The target is the transcription regulator AsnC/Lrp ligand binding domain-containing protein.

Target sequence: MNKVARGKRRWVGLTLVSETSSRSDCEEIFAELLRGIEWKLYDFVVEDGGLIKAIVRVGLSDWEEAIGRLNSHEFCETVTTSGKIRLVRGRLGISRPPRRS

Starting minibinder sequence: SEEYYRKYMRFPLERVRVITAFSERKLGRLARLLEANRGNGPRYADLMSQYQRADMILSVLRVVLARKEAEDRARNQ

Co-folded model of the target and the binder:
């Protein structure tokens, strides 16, 4: 296994307010802000009043630039980053779905 | 600035409350980042640009919020 290929990602936890609070609108915002950076939206939670909590994966070499671009949006703020999505979920207060039964 | 005012005036009151609180927190974070990066010229300049923009946006939001709060109070009388 190539060490470079496995360890090259960062999970960015953020808050955002958008007009429609839809996942597709947020993906359009991220596509514009992160143009030229490989990214993927993982978690997406809409809270009361339209505040969105989200987690975006970016490459490790891109994460500082990605942070700057995300924070350049008037209603987007990055909260935390980690190599482990579970830590980001915990820091954002995102609940996991109920266990299957 | 006038464009931002017209934009935010179209939002419902509760949304303006949320984005105003959001913008206040963001401005505070940018202030802390500026202090932490005083020795990093390019980073500092970028953060200062973000701070100045966030400050202008918050100023507009506070005007919009005050007006919408007043309109809401009048409607509930």
């Amino acid at each position: 296994m190539n060490k470079v290929a496995r360890g090259k990602r960062r999970w960015v936890g953020l808050t955002l307010v958008s007009e429609t609070s839809s996942r597709s609108d947020c993906e359009e915002i991220f596509a514009e802000l992160l143009r030229g950076i490989e990214w993927k939206l993982y978690d997406f939670v809409v809270e009361d009043g339209g505040l969105i909590k989200a987690i975006v994966r970016v490459g490790l070499s891109d994460w500082e630039e990605a942070i700057g671009r995300l924070n350049s949006h008037e209603f987007c703020e990055t909260v935390t980053t980690s190599g482990k999505i579970r830590l980001v979920r915990g820091r954002l207060g995102i609940s996991r779905p109920p266990r299957r039964s | 600035s006038e464009e931002y005012y017209r934009k935010y005036m179209r939002f419902p009151l509760e949304r303006v409350r949320v984005i105003t609180a959001f913008s206040e927190r963001k401005l505070g974070r940018l202030a802390r980042l500026l202090e932490a990066n005083r020795g990093n010229g390019p980073r500092y300049a970028d953060l200062m640009s973000q701070y100045q923009r966030a400050d202008m946006i918050l100023s507009v939001l506070r005007v919009v919020l005050a007006r919408k709060e007043a309109e809401d109070r009048a409607r509930n009388q």

All structures and binding effects here are computed rather than measured, so they may be mistaken.

With the starting design as the reference, what does R53->H in the binder's third helix do? It is predicted to be neutral and is not kept. R53 hydrogen-bonds to the backbone of target S72, while histidine makes no lasting contact, so that bond seems dispensable.

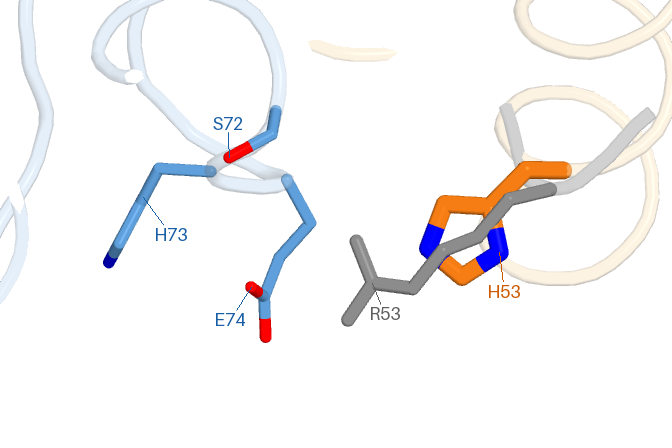
R53->H near target S72, H73 and E74, with the old side chain gray, the new one orange and target residues blue. These views use one predicted model apiece and draw its polar contacts as dashes; the description keeps to bonds found in a majority of the models.

How does F22->L + R25->Q in the second helix fare? Predicted binding is weaker. F22 lies against target T15, V17, L51, F75, C76 and E77, whereas R25 only grazes E77. The variant cannot be placed reliably; losing the ring is the likelier cause, though the substitutions are not separated.

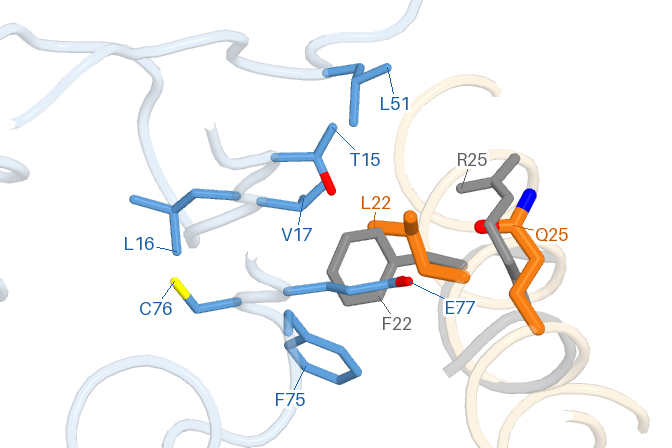
F22->L + R25->Q near target T15, V17, L51, F75 and E77.

What follows from F22->P + I57->R? The modelled interaction gets much weaker, with no dependable binding position. Proline may distort the second helix as well as removing the ring, and arginine replaces a third-helix residue that rests on target E74. Either could contribute.

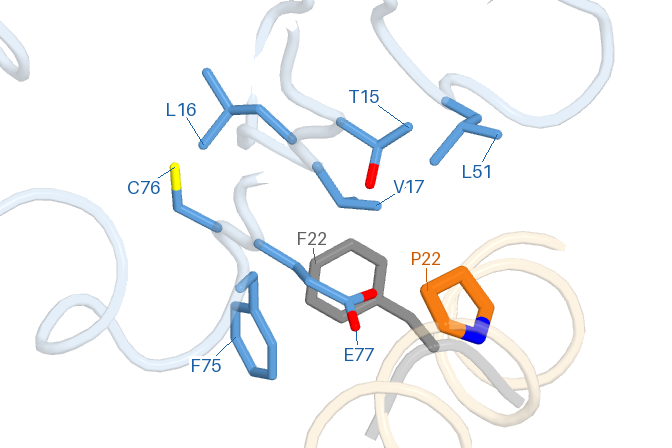
F22->P, overlaid on the reference pose, near target T15, V17, L51 and F75.

What is the effect of K26->L in the second helix? It is predicted to be strongly deleterious. Lysine hydrogen-bonds to the backbone of target N71, H73 and C76. The variant's placement is uncertain, but a leucine side chain cannot donate such bonds, which probably explains the loss.

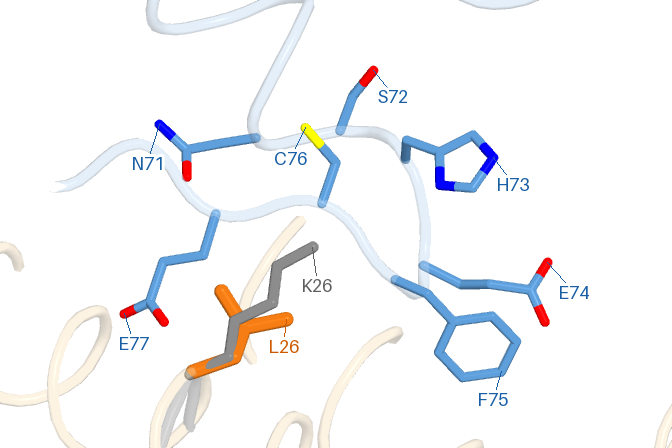
K26->L, overlaid on the reference pose, near target N71, H73 and C76.

What about V18->E, earlier in that helix? This variant is predicted to bind worse. Valine sits against G49 in a target loop, where a charged group may be hard to accommodate, although glutamate's own contacts are unresolved.

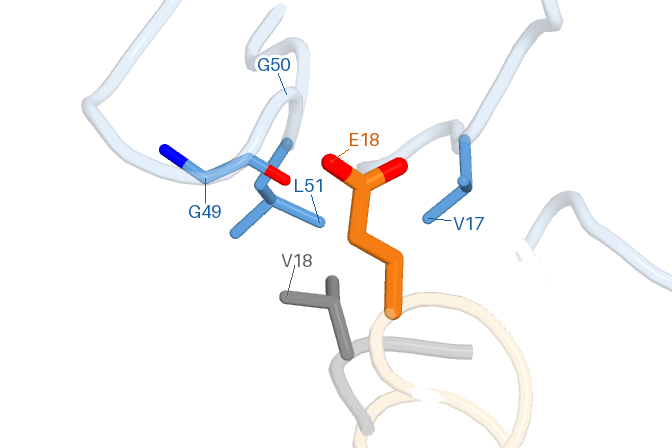
V18->E near target V17, G49, G50 and L51.

How does F22->L + D72->E compare with the reference? Predicted binding is weaker, and the bound arrangement is unclear. Binder D72, in the third helix, has no stable target contact. Two weaker variants now share F22->L, suggesting that leucine cannot cover the surface the ring does.

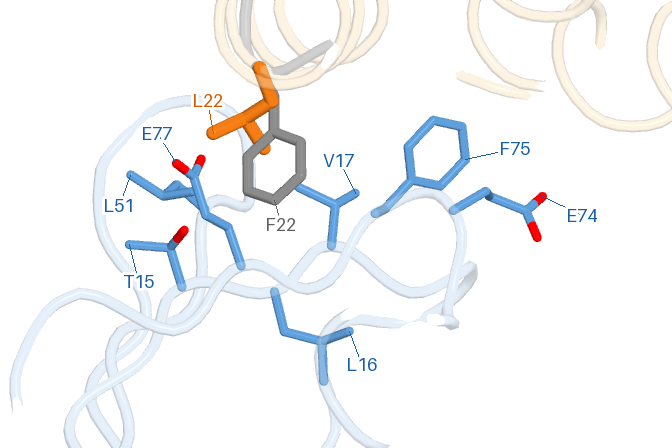
F22->L near target T15, V17, L51, F75 and E77.

What happens with R15->L + K26->E, both in the second helix? The modelled interaction gets weaker. Leucine cannot reproduce R15's hydrogen bonds to the backbone of target S18 and E19, and glutamate is a poor partner for backbone carbonyls. Without a reliable structure, the contacts cannot explain why this pair costs less than K26->L alone.

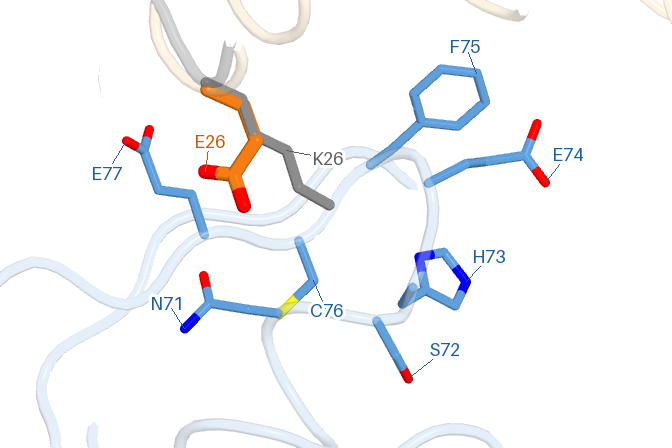
K26->E, overlaid on the reference pose, near target N71, H73, E74 and C76.

Where does I57->L leave predicted binding? It is about unchanged, and the reference stays. Leucine rests on target E74 as isoleucine does. Elsewhere, binder K7 loses its salt bridge and Y8 its hydrogen bond to E74, and R15 stops packing against target E19, so these contacts may matter little.

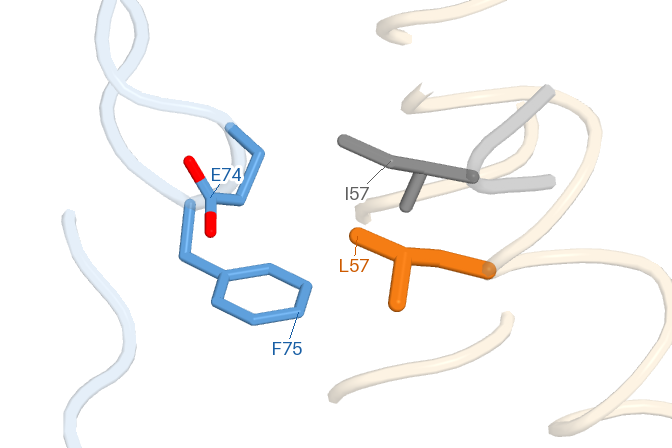
I57->L near target E74 and F75.

What does Y8->F in the first helix do? Predicted binding is much stronger, and this variant becomes the reference. The ring stays against target F75 but loses the hydroxyl that bonds to target E74. Binder Y4 now hydrogen-bonds to E74 and touches F75, while K7 trades its E74 salt bridge for contact with target E19. Binder R15 and I19 lose their packing with E19 and F75, respectively. A purely nonpolar ring may suit this spot better, leaving the polar role to Y4.

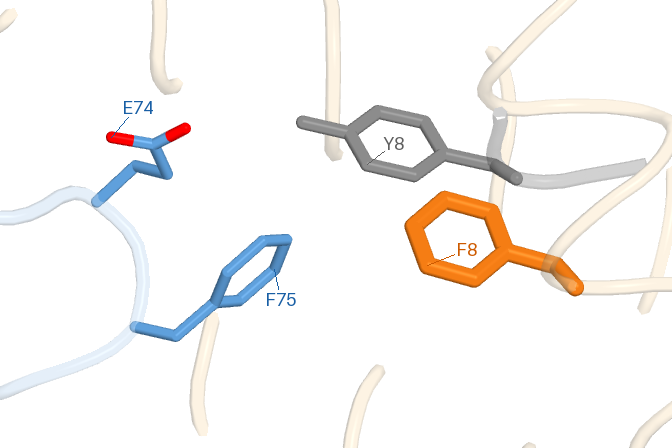
Y8->F near target E74 and F75.

With F8 in place, how does R15->Q fare? It is predicted to be deleterious. Arginine hydrogen-bonds to the backbone of target E19, whereas the shorter, uncharged glutamine settles against target G49, suggesting that reach or charge matters here.

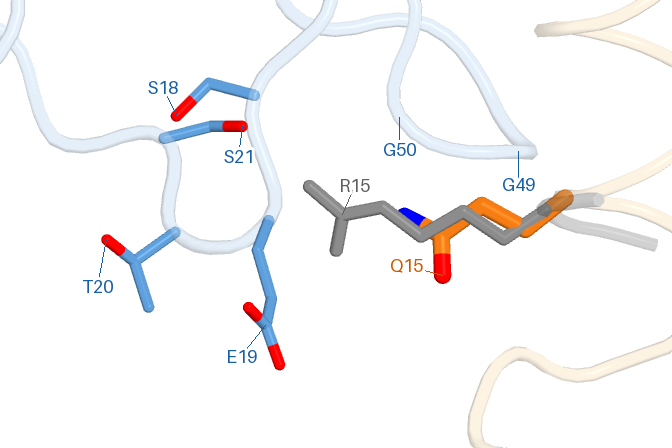
R15->Q near target S18, E19 and G49.

What comes of F22->H? The variant is predicted to bind worse. Histidine still meets target V17, F75 and C76 and adds a hydrogen bond to T15, but packing against T15 and E77 disappears. This largely nonpolar patch apparently prefers the bigger, more hydrophobic ring.

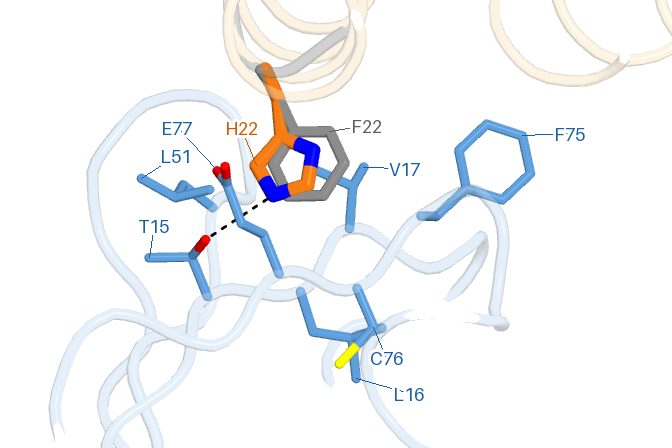
F22->H near target T15, V17, F75, C76 and E77.

How does the design respond to I57->F? The modelled interaction gets much weaker. Both side chains lie against target E74 and F75, but binder Y4 loses its contacts with those residues and K7 leaves target E19, although binder I19 regains F75. Since leucine is tolerated in the starting design, the bulkier ring may be displacing the first helix.

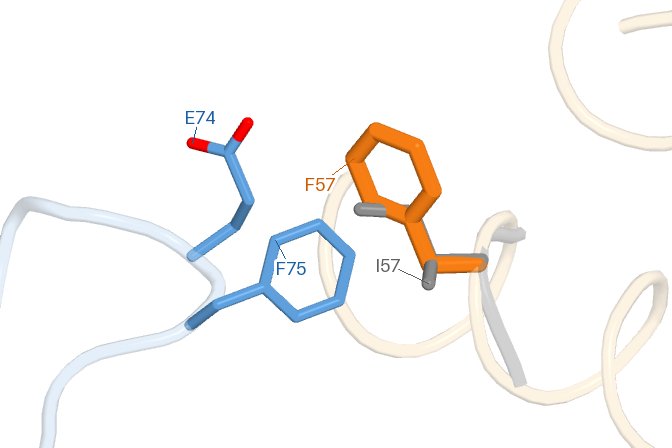
I57->F near target E74 and F75.

What does a trial of R15->W show? Predicted binding is much weaker. Tryptophan spreads over target V17, S18, E19 and G50 but lacks arginine's backbone hydrogen bond. Binder I19 gains contact with target F75, while Y4, K7 and K26 lose packing with target F75, E19 and E74, respectively. As with glutamine, new packing seems a poor exchange for that bond.

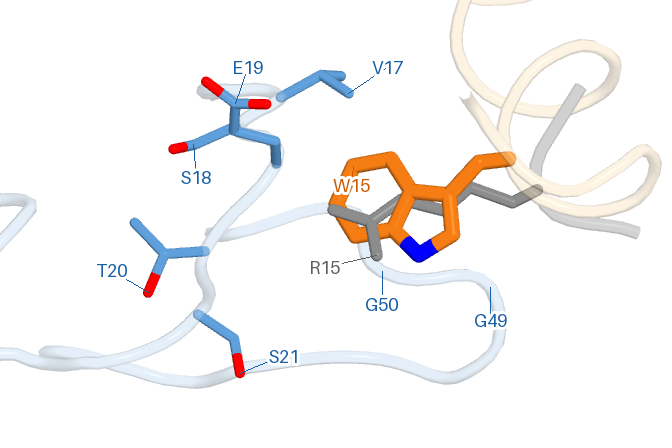
R15->W near target V17, S18, E19 and G50.

What is the result of K26->Q? The variant is predicted to bind far worse and has no trustworthy docked position. Glutamine can donate hydrogen bonds, so polarity alone appears insufficient. Together with the leucine and glutamate variants, this suggests that the target backbone at N71, H73 and C76 favors lysine's long reach and positive charge.

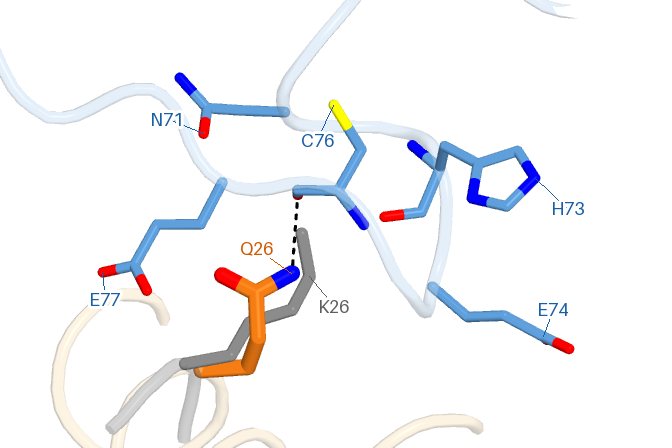
K26->Q near target N71, H73, E74 and C76.

How does I19->T + A54->V, in the second and third helices, turn out? The modelled interaction gets stronger, and both substitutions join the reference. I19 lies against target V17, whereas threonine only brushes V17 and F75. Valine reaches target E74, where alanine has no consistent contact. That added packing could explain the gain, but neither substitution is tested alone.

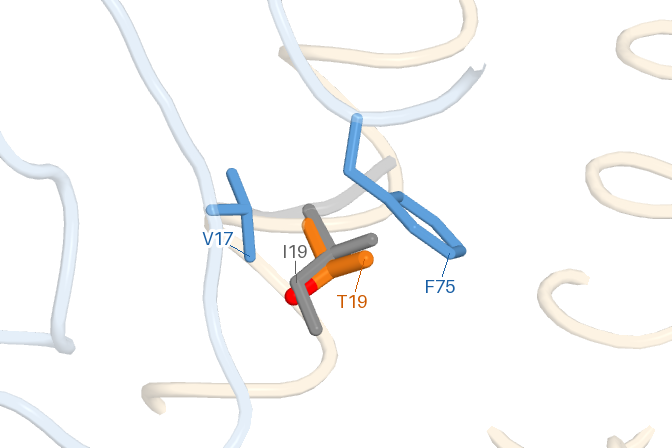
I19->T near target V17 and F75.

What does Q50->T + R53->H in the third helix do? The pair is predicted to be deleterious and is not kept. Q50 rests on target S72, while the shorter threonine only skims N71 and S72. Binder position 53 touches target E74 either way. The earlier neutral result for R53->H points toward Q50->T, though the surrounding design has since changed.

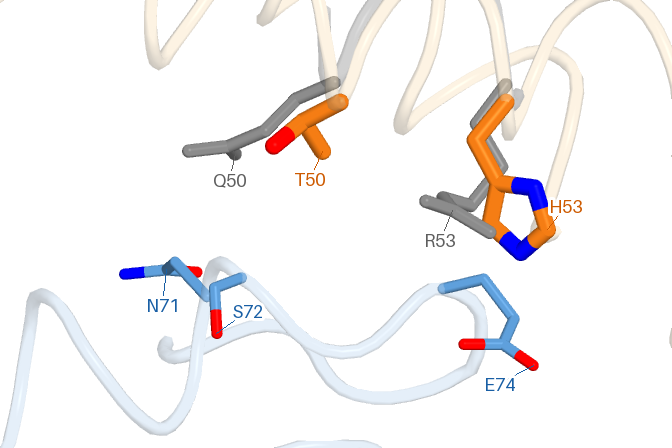
Q50->T + R53->H near target N71, S72 and E74.

The best design overall carries Y8->F + I19->T + A54->V and is predicted to bind far better than the start.

Its sequence: SEEYYRKFMRFPLERVRVTTAFSERKLGRLARLLEANRGNGPRYADLMSQYQRVDMILSVLRVVLARKEAEDRARNQ

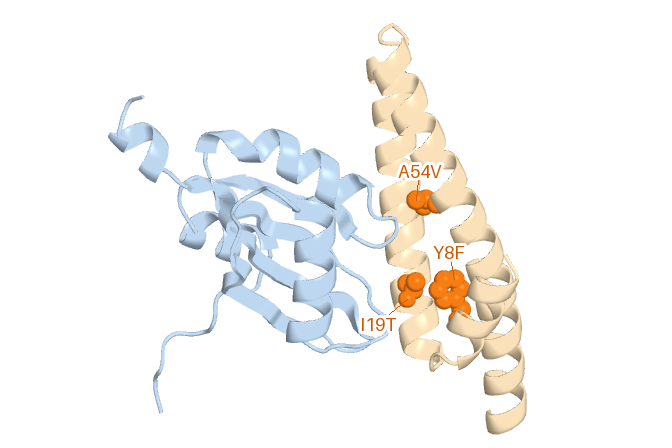
The whole final complex, with the target pale blue, the binder pale orange and the side chains changed by Y8->F + I19->T + A54->V as orange spheres.

For this target, the predictions favor a second helix built around F22 and K26: a hydrophobic ring over target T15, V17 and F75 through E77, and a lysine bonding to the backbone of N71, H73 and C76. They also favor arginine at binder position 15, reaching the target E19 backbone, and a small nonpolar residue at 18, beside target G49 and L51. Binder R10 and R29 form modelled salt bridges with target E19 and E77, though neither is tested.

Around target E74 and F75, the predictions favor phenylalanine over tyrosine at binder position 8 and a medium aliphatic side chain at 57. Binder T19 and V54 are favored as a pair, and Q50 is probably worth keeping. They disfavor smaller or more polar residues at 22, replacement of K26 or R15, a negative charge at 18 and a bulky ring at 57.